The target was a thioesterase domain-containing protein from Rhodobacterales.

Target sequence: MSDPLPNIPLVTPLNAQQLKTAGVPEGWNFGQADRVRFHELDALNHVNNIVYLRWFEDIRIPYFHAHAITSYDSENDPQVVLATNFARYFKPMFLSETYVIAARAASFRNSSFVLEYGIFVDGELRCGGETVVVTLEHDGKTKRPLSAQVIAALTADGASKAE

Starting minibinder sequence: SWPVNRDDLRSHVYLSDGTVVSLQIQRFDGSYVARLRVNGRLVGEYGGRLEDLRRMYRELMRMHEEAPPEDKFAFDVLMNVAMNLIAQVEAEQ

Predicted complex (target, then binder):
Amino acid sequence: MSDPLPNIPLVTPLNAQQLKTAGVPEGWNFGQADRVRFHELDALNHVNNIVYLRWFEDIRIPYFHAHAITSYDSENDPQVVLATNFARYFKPMFLSETYVIAARAASFRNSSFVLEYGIFVDGELRCGGETVVVTLEHDGKTKRPLSAQVIAALTADGASKAE
Amino acid sequence: SWPVNRDDLRSHVYLSDGTVVSLQIQRFDGSYVARLRVNGRLVGEYGGRLEDLRRMYRELMRMHEEAPPEDKFAFDVLMNVAMNLIAQVEAEQ
């Protein structure tokens, strides 16, 4: 079997050991593997920068679910908005490359946290990013404090309270 | 409900000599401002009118043209960011 990441499932959250097997550096505990698709390329045959932002969004959904931030199905769950979205573009990506998109919590405040991203190919960081995530009540306007459960999950993922 | 508010988008690219070039797009009350920085120093600020954004795009094209081959990817990225904003503003008019 000519699989660049044997025994690593695609489009399924990976644990820390699977991330290590895929070559992702220590300190990342959540991620997914996938493959660059033809329709993700720009006219220069590189992955379009907007696709990286879509991959950040793609990993946020399972991350939020796994860390009790929101299930997107409960009327009691908070609304989530992005205050800042930050991307660092180091090297291009190409058709059929297998990559890992990883996410981790960097810091939190009363009603917000910073989620950090890394996109790795064979352990090489191709693109990094950060998102400031704000939790709101269902009115979409009132800040909702992070629950103790969420704070515990983010802390377990390496986050600390920001000044 | 999915994230719907993207008030501040910052894109950083890295040149071979360690120079960081960044483009910040900030949305406020339906308006846009774009800021181009080199190693943190503001080198261009553009309003959200199409003429201003097209001027920004031409500056990025010039930087791309002058860049050595190993740095052209960085300016390809910033040109794509700028073009996506231009397309969004065109669609809103």

Structures and outcomes alike are computational: a prediction, not an assay, decided each result.

### Round 1: p.Tyr14Gly

Tyr14, on the binder's first strand, lay against target Arg88 and Phe90 and hydrogen-bonded to the arginine. The p.Tyr14Gly variant was predicted to bind more weakly than the starting design, which remained the current lead. Glycine only grazed target Tyr89, so the loss probably came from leaving Arg88 and Phe90 without the ring's cover.

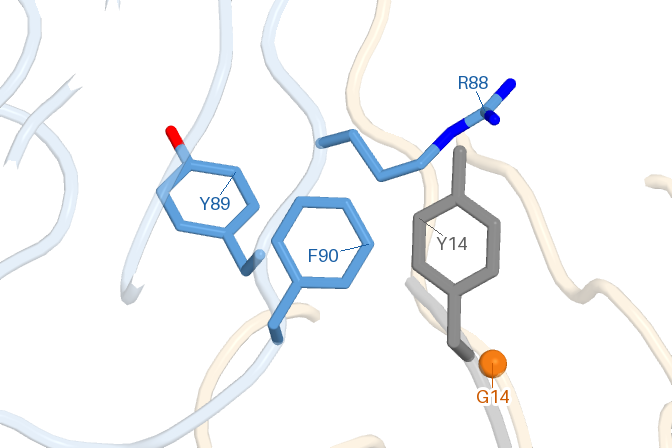
The p.Tyr14Gly change, with the old side chain in gray, the new residue in orange and target Arg88, Tyr89 and Phe90 in blue. Here and below, any dashes link polar atoms that lie close in one sampled model; some don't hold up in repeat predictions, and the text doesn't count them.

### Round 2: p.Asn5Thr + p.Asp76Pro

Binder Asn5, in a loop, brushed target Leu82, while Asp76, in the binder's second helix, rested on target Leu44. Placed in the current lead, p.Asn5Thr + p.Asp76Pro shifted predicted binding unfavorably. Thr5 made no lasting contact, and although Pro76 still reached Leu44, binder Asn80 lost its hydrogen bond to target Asp42. Proline lacks a backbone NH and may have strained the helix, but neither change was tested alone.

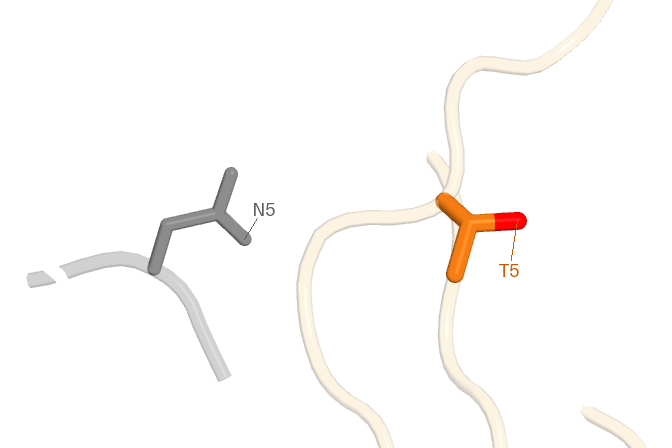
The p.Asn5Thr site, with the old binder overlaid on the new pose and no target residue near enough to draw.

### Round 3: p.Val13Glu

Val13, on the binder's first strand, sat against target Tyr89. When introduced, p.Val13Glu severely impaired modelled binding. The binder could no longer be placed reliably, plausibly because burying a carboxylate in place of a small hydrophobic group costs too much hydration.

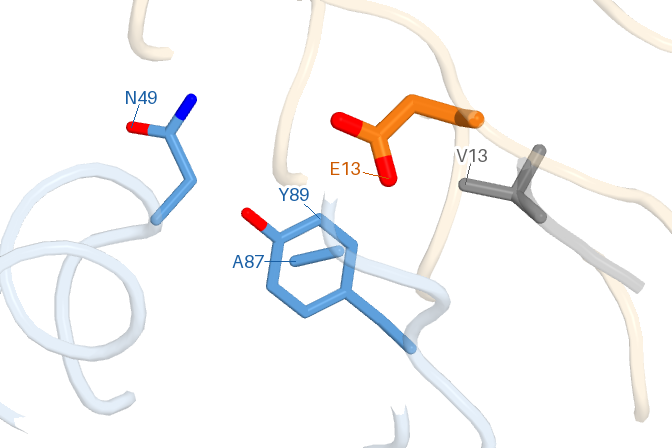
The p.Val13Glu change beside target Asn49, Ala87 and Tyr89.

### Round 4: p.Leu9Gly + p.Phe73Leu

The binder's strand residue Leu9 touched target Leu53 and Asn85, and its helix residue Phe73 met target Lys91 and Pro92. With p.Leu9Gly + p.Phe73Leu made, the binder was expected to bind far worse. No dependable arrangement emerged. Both changes removed nonpolar surface, and this round could not divide the blame.

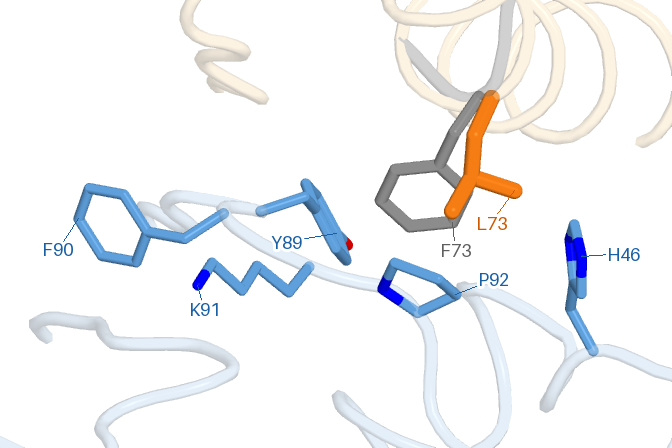
The p.Phe73Leu change, overlaid on the earlier design's pose, near target His46, Tyr89, Phe90, Lys91 and Pro92.

### Round 5: p.Ser11Trp + p.Val81Thr

Binder Ser11 lightly touched target Ala87 and Tyr89, and binder Val81, in the second helix, leaned on target Asn49. The p.Ser11Trp + p.Val81Thr variant showed much weaker predicted binding than the current lead. Its placement was uncertain. Tryptophan may have been too bulky for the serine's space, though the more polar threonine could also have contributed.

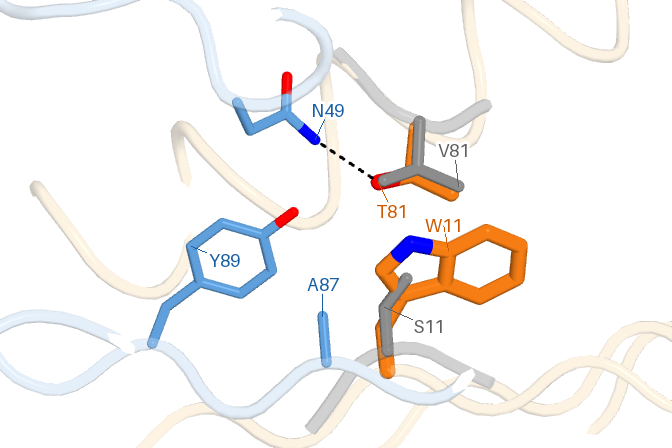
The p.Ser11Trp + p.Val81Thr changes with target Asn49, Ala87 and Tyr89.

### Round 6: p.Tyr14Gln

Here an amide replaced the binder ring that covered target Arg88 and Phe90. In the current lead, p.Tyr14Gln shifted computed binding sharply for the worse. Gln14 held no stable contact, suggesting that a flexible polar group could not stand in for a broad aromatic face. The contacts did not explain why it fared worse than glycine.

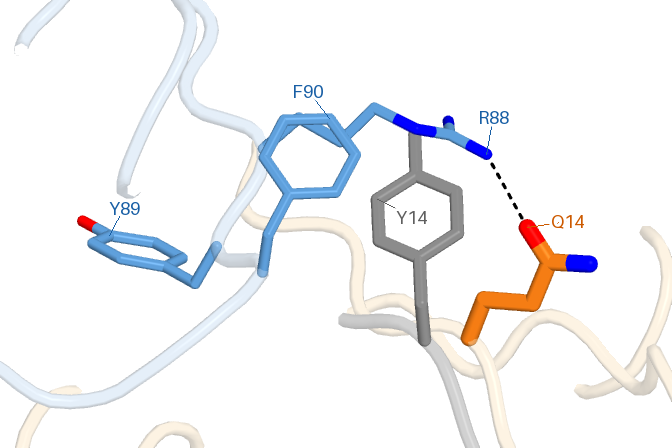
The p.Tyr14Gln change next to target Arg88, Tyr89 and Phe90.

### Round 7: p.Ser11Tyr + p.Val13Phe

Binder Ser11 and Val13 shared one face of the strand, the serine skimming target Ala87 and Tyr89 and the valine pressing on Tyr89. Introduced together, p.Ser11Tyr + p.Val13Phe greatly impaired predicted binding. The modelled complex was too uncertain to interpret, but the added rings may have crowded that face.

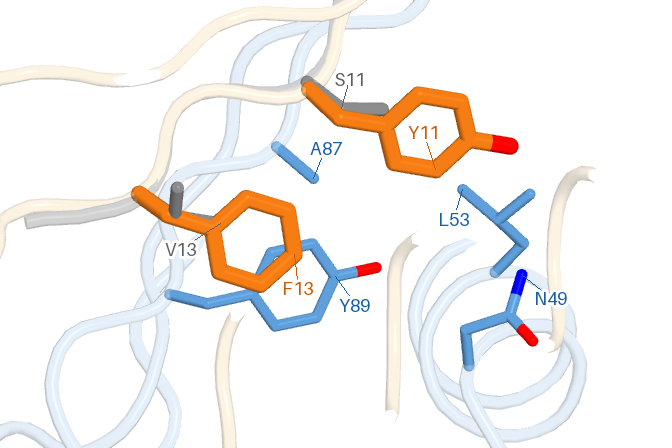
The p.Ser11Tyr + p.Val13Phe changes among target Asn49, Leu53, Ala87 and Tyr89.

### Round 8: p.Arg10Gly

Binder Arg10 paired its backbone with target Asn85 and Ala87 and laid its side chain over target Thr84 and Phe86. With p.Arg10Gly made, the binder was predicted to bind worse. Glycine kept the backbone hydrogen bonds but gave up the packing, and the bond from binder Asn80 to target Asp42 also disappeared. Strand pairing alone apparently could not make up for that, and glycine's flexibility may have added to the cost.

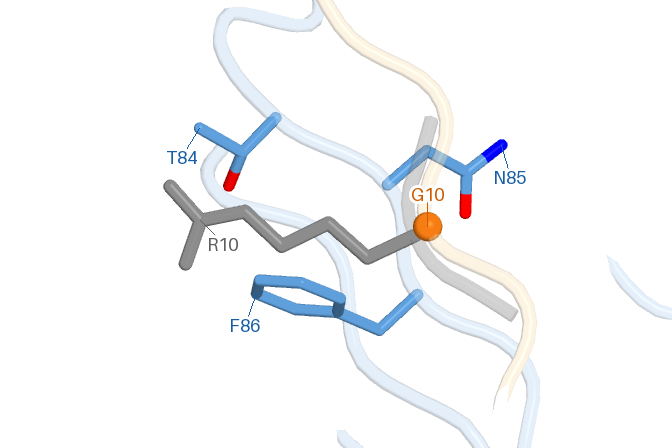
The p.Arg10Gly change alongside target Thr84, Asn85 and Phe86.

### Round 9: p.Asp8His + p.Val81Lys

Binder Asp8 touched target Thr84 and paired its backbone with target Asn85, while binder Val81 met target Asn49. The p.Asp8His + p.Val81Lys variant was expected to bind far more weakly than the current lead. It found no convincing position. A long, charged lysine might fit poorly where valine sat, but its effect could not be separated from the histidine's.

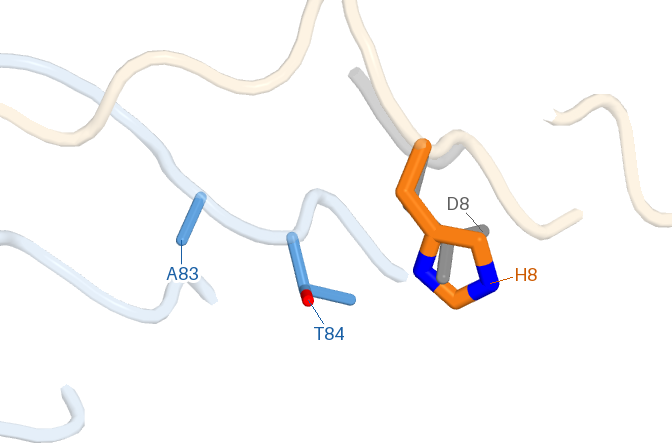
The p.Asp8His change, superimposed on the earlier design's pose, with target Ala83 and Thr84.

### Round 10: p.Phe73Leu

Binder Phe73, which lay against target Lys91 and Pro92, was now changed alone. Placed in the current lead, p.Phe73Leu caused a large unfavorable shift in predicted binding. Again no reliable complex formed, so this change was damaging even with Leu9 intact. Since leucine is also hydrophobic, the site probably needed the size or flatness of a ring.

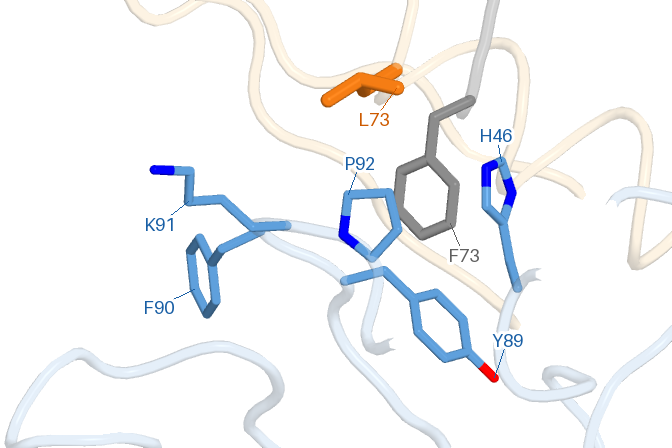
The p.Phe73Leu change with target His46, Tyr89, Phe90, Lys91 and Pro92.

### Round 11: p.His12Tyr + p.Phe73Gln

Binder His12 contacted target Phe86 and Arg88, with backbone hydrogen bonds to target Ala87 and Tyr89, and binder Phe73 faced target Lys91 and Pro92. When introduced, p.His12Tyr + p.Phe73Gln strongly impaired modelled binding. No trustworthy contacts could be read. Given round 10, losing the ring at position 73 could have been enough, leaving the tyrosine's effect unknown.

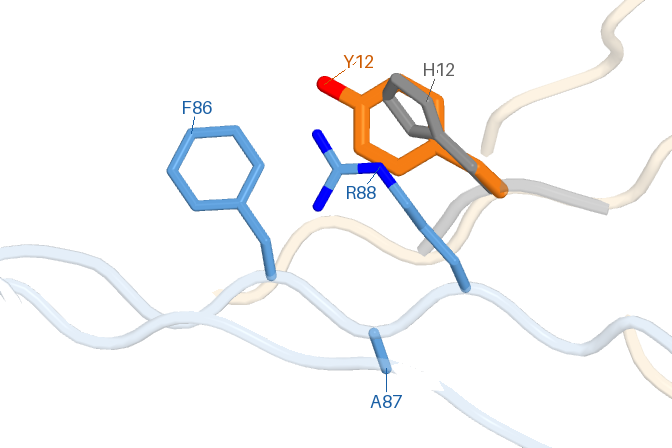
The p.His12Tyr change near target Phe86, Ala87 and Arg88.

### Round 12: p.His12Glu

This change put an acid at binder position 12, where histidine lay across target Phe86 and Arg88. With p.His12Glu made, the binder was predicted to bind better, and the variant became the current lead. Glu12 preserved the packing and backbone pairing and added a salt bridge to Arg88, the likeliest source of the gain. Elsewhere, binder Trp2 picked up target Val81 and Ala83, while binder Arg10 let go of target Thr84.

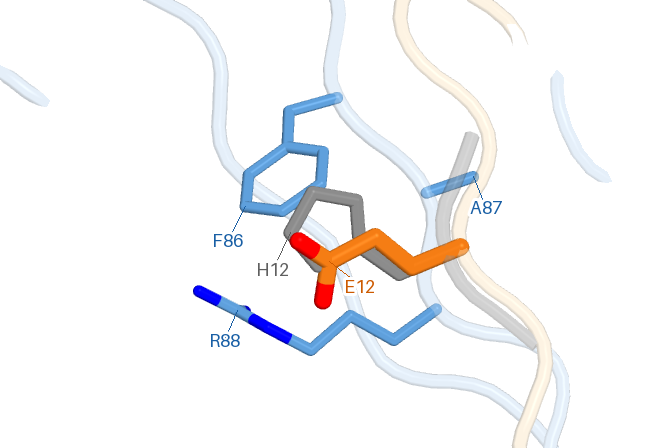
The p.His12Glu change with target Phe86, Ala87 and Arg88.

### Round 13: p.Leu9Phe + p.Glu12Lys

Binder Leu9 touched target Leu53 and Asn85, and the newly adopted Glu12 was paired with target Arg88. The p.Leu9Phe + p.Glu12Lys variant showed far weaker computed binding than the current lead. Lys12 kept its backbone bonds and its contact with target Phe86 but lost Arg88, as charge repulsion would suggest. Phe9 retained only Leu53, and binder Asp8 lost its backbone bond to Asn85, so the larger ring may also have disturbed the strand.

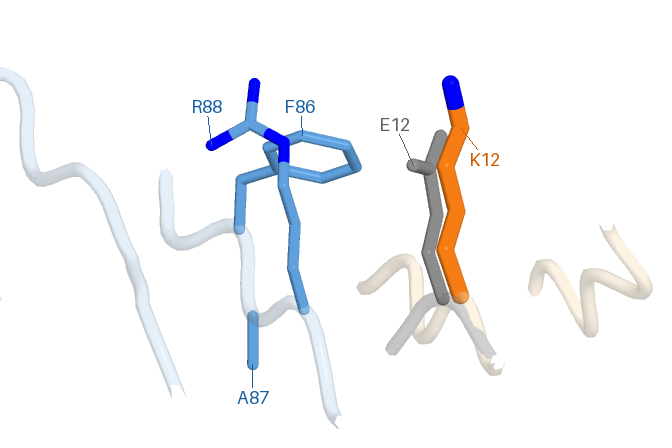
The p.Glu12Lys change beside target Phe86, Ala87 and Arg88.

### Round 14: p.Asp76Ser

Binder Asp76 rested against target Leu44. In the current lead, p.Asp76Ser left predicted binding about where it was, and it was not carried forward. Serine only brushed target Leu44 and His46, and binder Trp2 and Val81 each shed some packing. The aspartate's contact with leucine was presumably worth little, which would fit a backbone problem with proline in round 2.

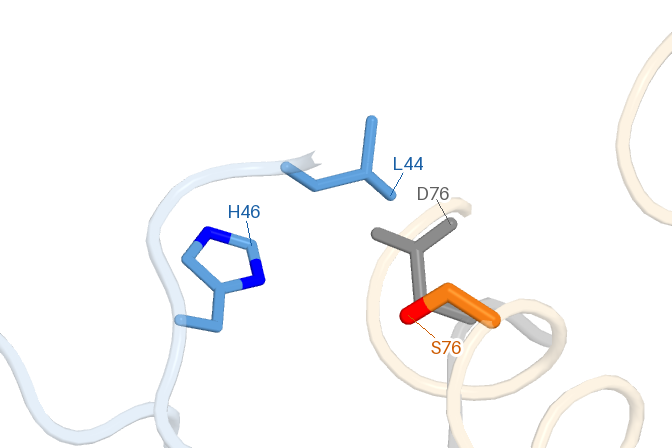
The p.Asp76Ser change near target Leu44 and His46.

### Round 15: p.Ser11Val + p.Asn84Tyr

In the current lead, binder Ser11 sat against target Tyr89, and Asn84, in the binder's second helix, hydrogen-bonded to target Asn48 and Asn49. Introducing p.Ser11Val + p.Asn84Tyr badly impaired predicted binding. Val11 still met Tyr89, whereas Tyr84 had no persistent contact. The lost amide hydrogen bonds offered a plausible explanation, although the pair did not isolate either change.

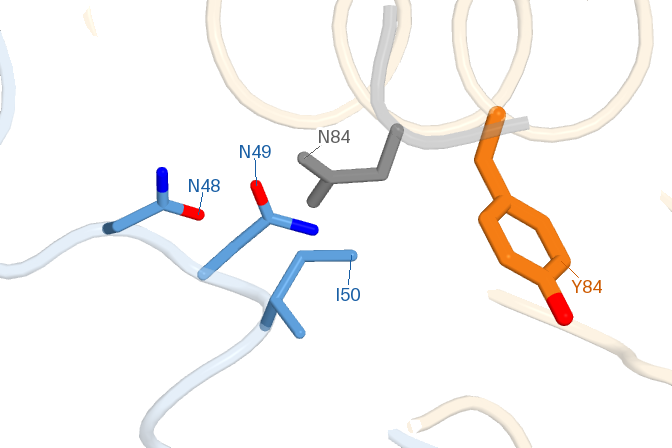
The p.Asn84Tyr change with target Asn48, Asn49 and Ile50.

### Round 16: p.Tyr14His

Binder Tyr14 still covered target Arg88 and Phe90, though without its earlier hydrogen bond to the arginine. With p.Tyr14His made, the binder was expected to bind worse. His14 held on to Phe90 and formed a backbone bond with target Tyr89, but lost Arg88, and binder Leu9, Ser11 and Val81 also lost packing. The smaller ring seemed to do only part of tyrosine's job.

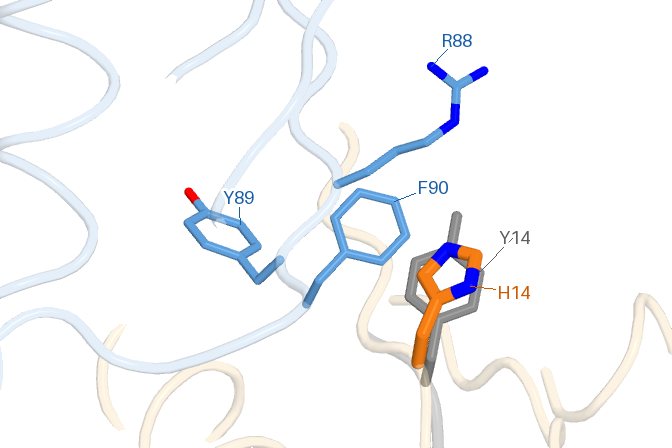
The p.Tyr14His change alongside target Arg88, Tyr89 and Phe90.

### Round 17: p.Tyr14Gln

Glutamine again replaced the binder tyrosine lying on target Arg88 and Phe90, this time with Glu12 present. The p.Tyr14Gln variant was predicted to bind more weakly than the current lead. Gln14 again found no lasting partner, and binder Trp2 slipped off target Val81 and Ala83. The drop was less severe than in round 6, perhaps because Glu12 provided a separate hold on Arg88.

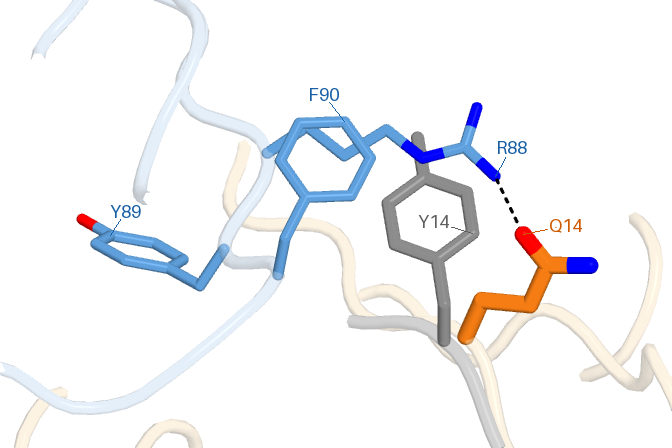
The p.Tyr14Gln change with target Arg88, Tyr89 and Phe90.

### Round 18: p.Phe73Trp + p.Val77Ile

In the current lead, binder Phe73 contacted target His46, Tyr89, Lys91 and Pro92, and binder Val77, a helical turn away, touched Tyr89. Together, p.Phe73Trp + p.Val77Ile shifted predicted binding favorably, and both were kept. Trp73 retained those partners and added target Phe90, while Ile77 reached target Asn49 as well as Tyr89. New hydrogen bonds joined binder Asp76 to target His46 and the backbone of binder Tyr14 to that of target Tyr89. The larger side chains probably filled the space more completely, though neither could be credited alone.

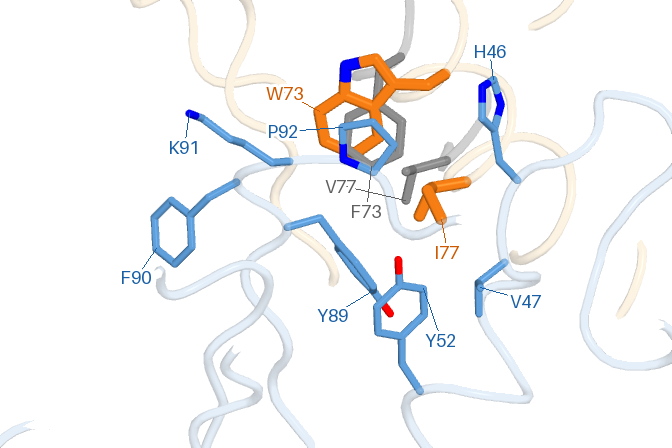
The p.Phe73Trp + p.Val77Ile changes among target His46, Val47, Tyr52, Tyr89, Phe90, Lys91 and Pro92.

### The final design and what the predictions favored

The best design overall was the round 18 variant, carrying p.His12Glu + p.Phe73Trp + p.Val77Ile. It was predicted to bind far better than the start, with a confidently modelled interface.

Final sequence: SWPVNRDDLRSEVYLSDGTVVSLQIQRFDGSYVARLRVNGRLVGEYGGRLEDLRRMYRELMRMHEEAPPEDKWAFDILMNVAMNLIAQVEAEQ

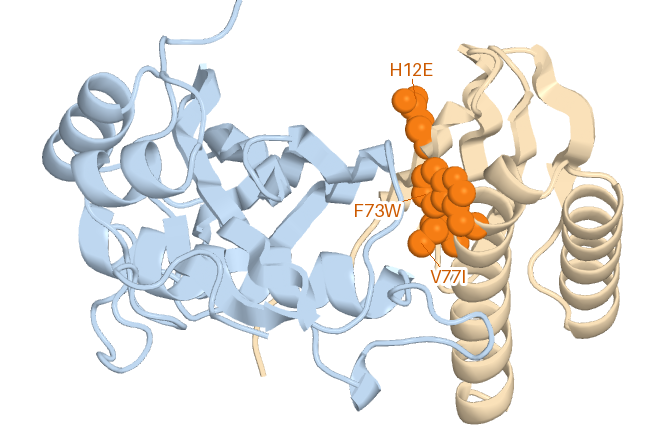
The whole final complex, with the target in pale blue, the binder in pale orange and side chains that differ from the start as orange spheres.

The predictions favored a binder strand whose residues 8, 10, 12 and 14 paired through the backbone with the target's Ala83 to Tyr89 stretch. Side chains mattered on top of that pairing: arginine rather than glycine at 10 to cover target Phe86, an acid at 12 for target Arg88, and tyrosine at 14 to span Arg88 and target Phe90. On the strand's other face, the best design kept Leu9, a small Ser11 and a compact, nonpolar Val13.

On the binder's helix, they favored a large aromatic at 73 against target His46 and the Tyr89 to Pro92 segment, together with a branched aliphatic residue at 77. Binder Asn80 and Asn84 supplied hydrogen bonds to target Asp42 and Asn49 respectively, binder Val81 lay against Asn49, and position 76 tolerated serine.

The predictions argued most directly against glycine at binder position 10, glutamate at 13, smaller replacements for Tyr14 and leucine at 73. Glycine or phenylalanine at 9, bulky rings at 11, lysine at 12, proline at 76, polar residues at 81 and tyrosine at 84 also looked worth avoiding, though each was tested only alongside another change.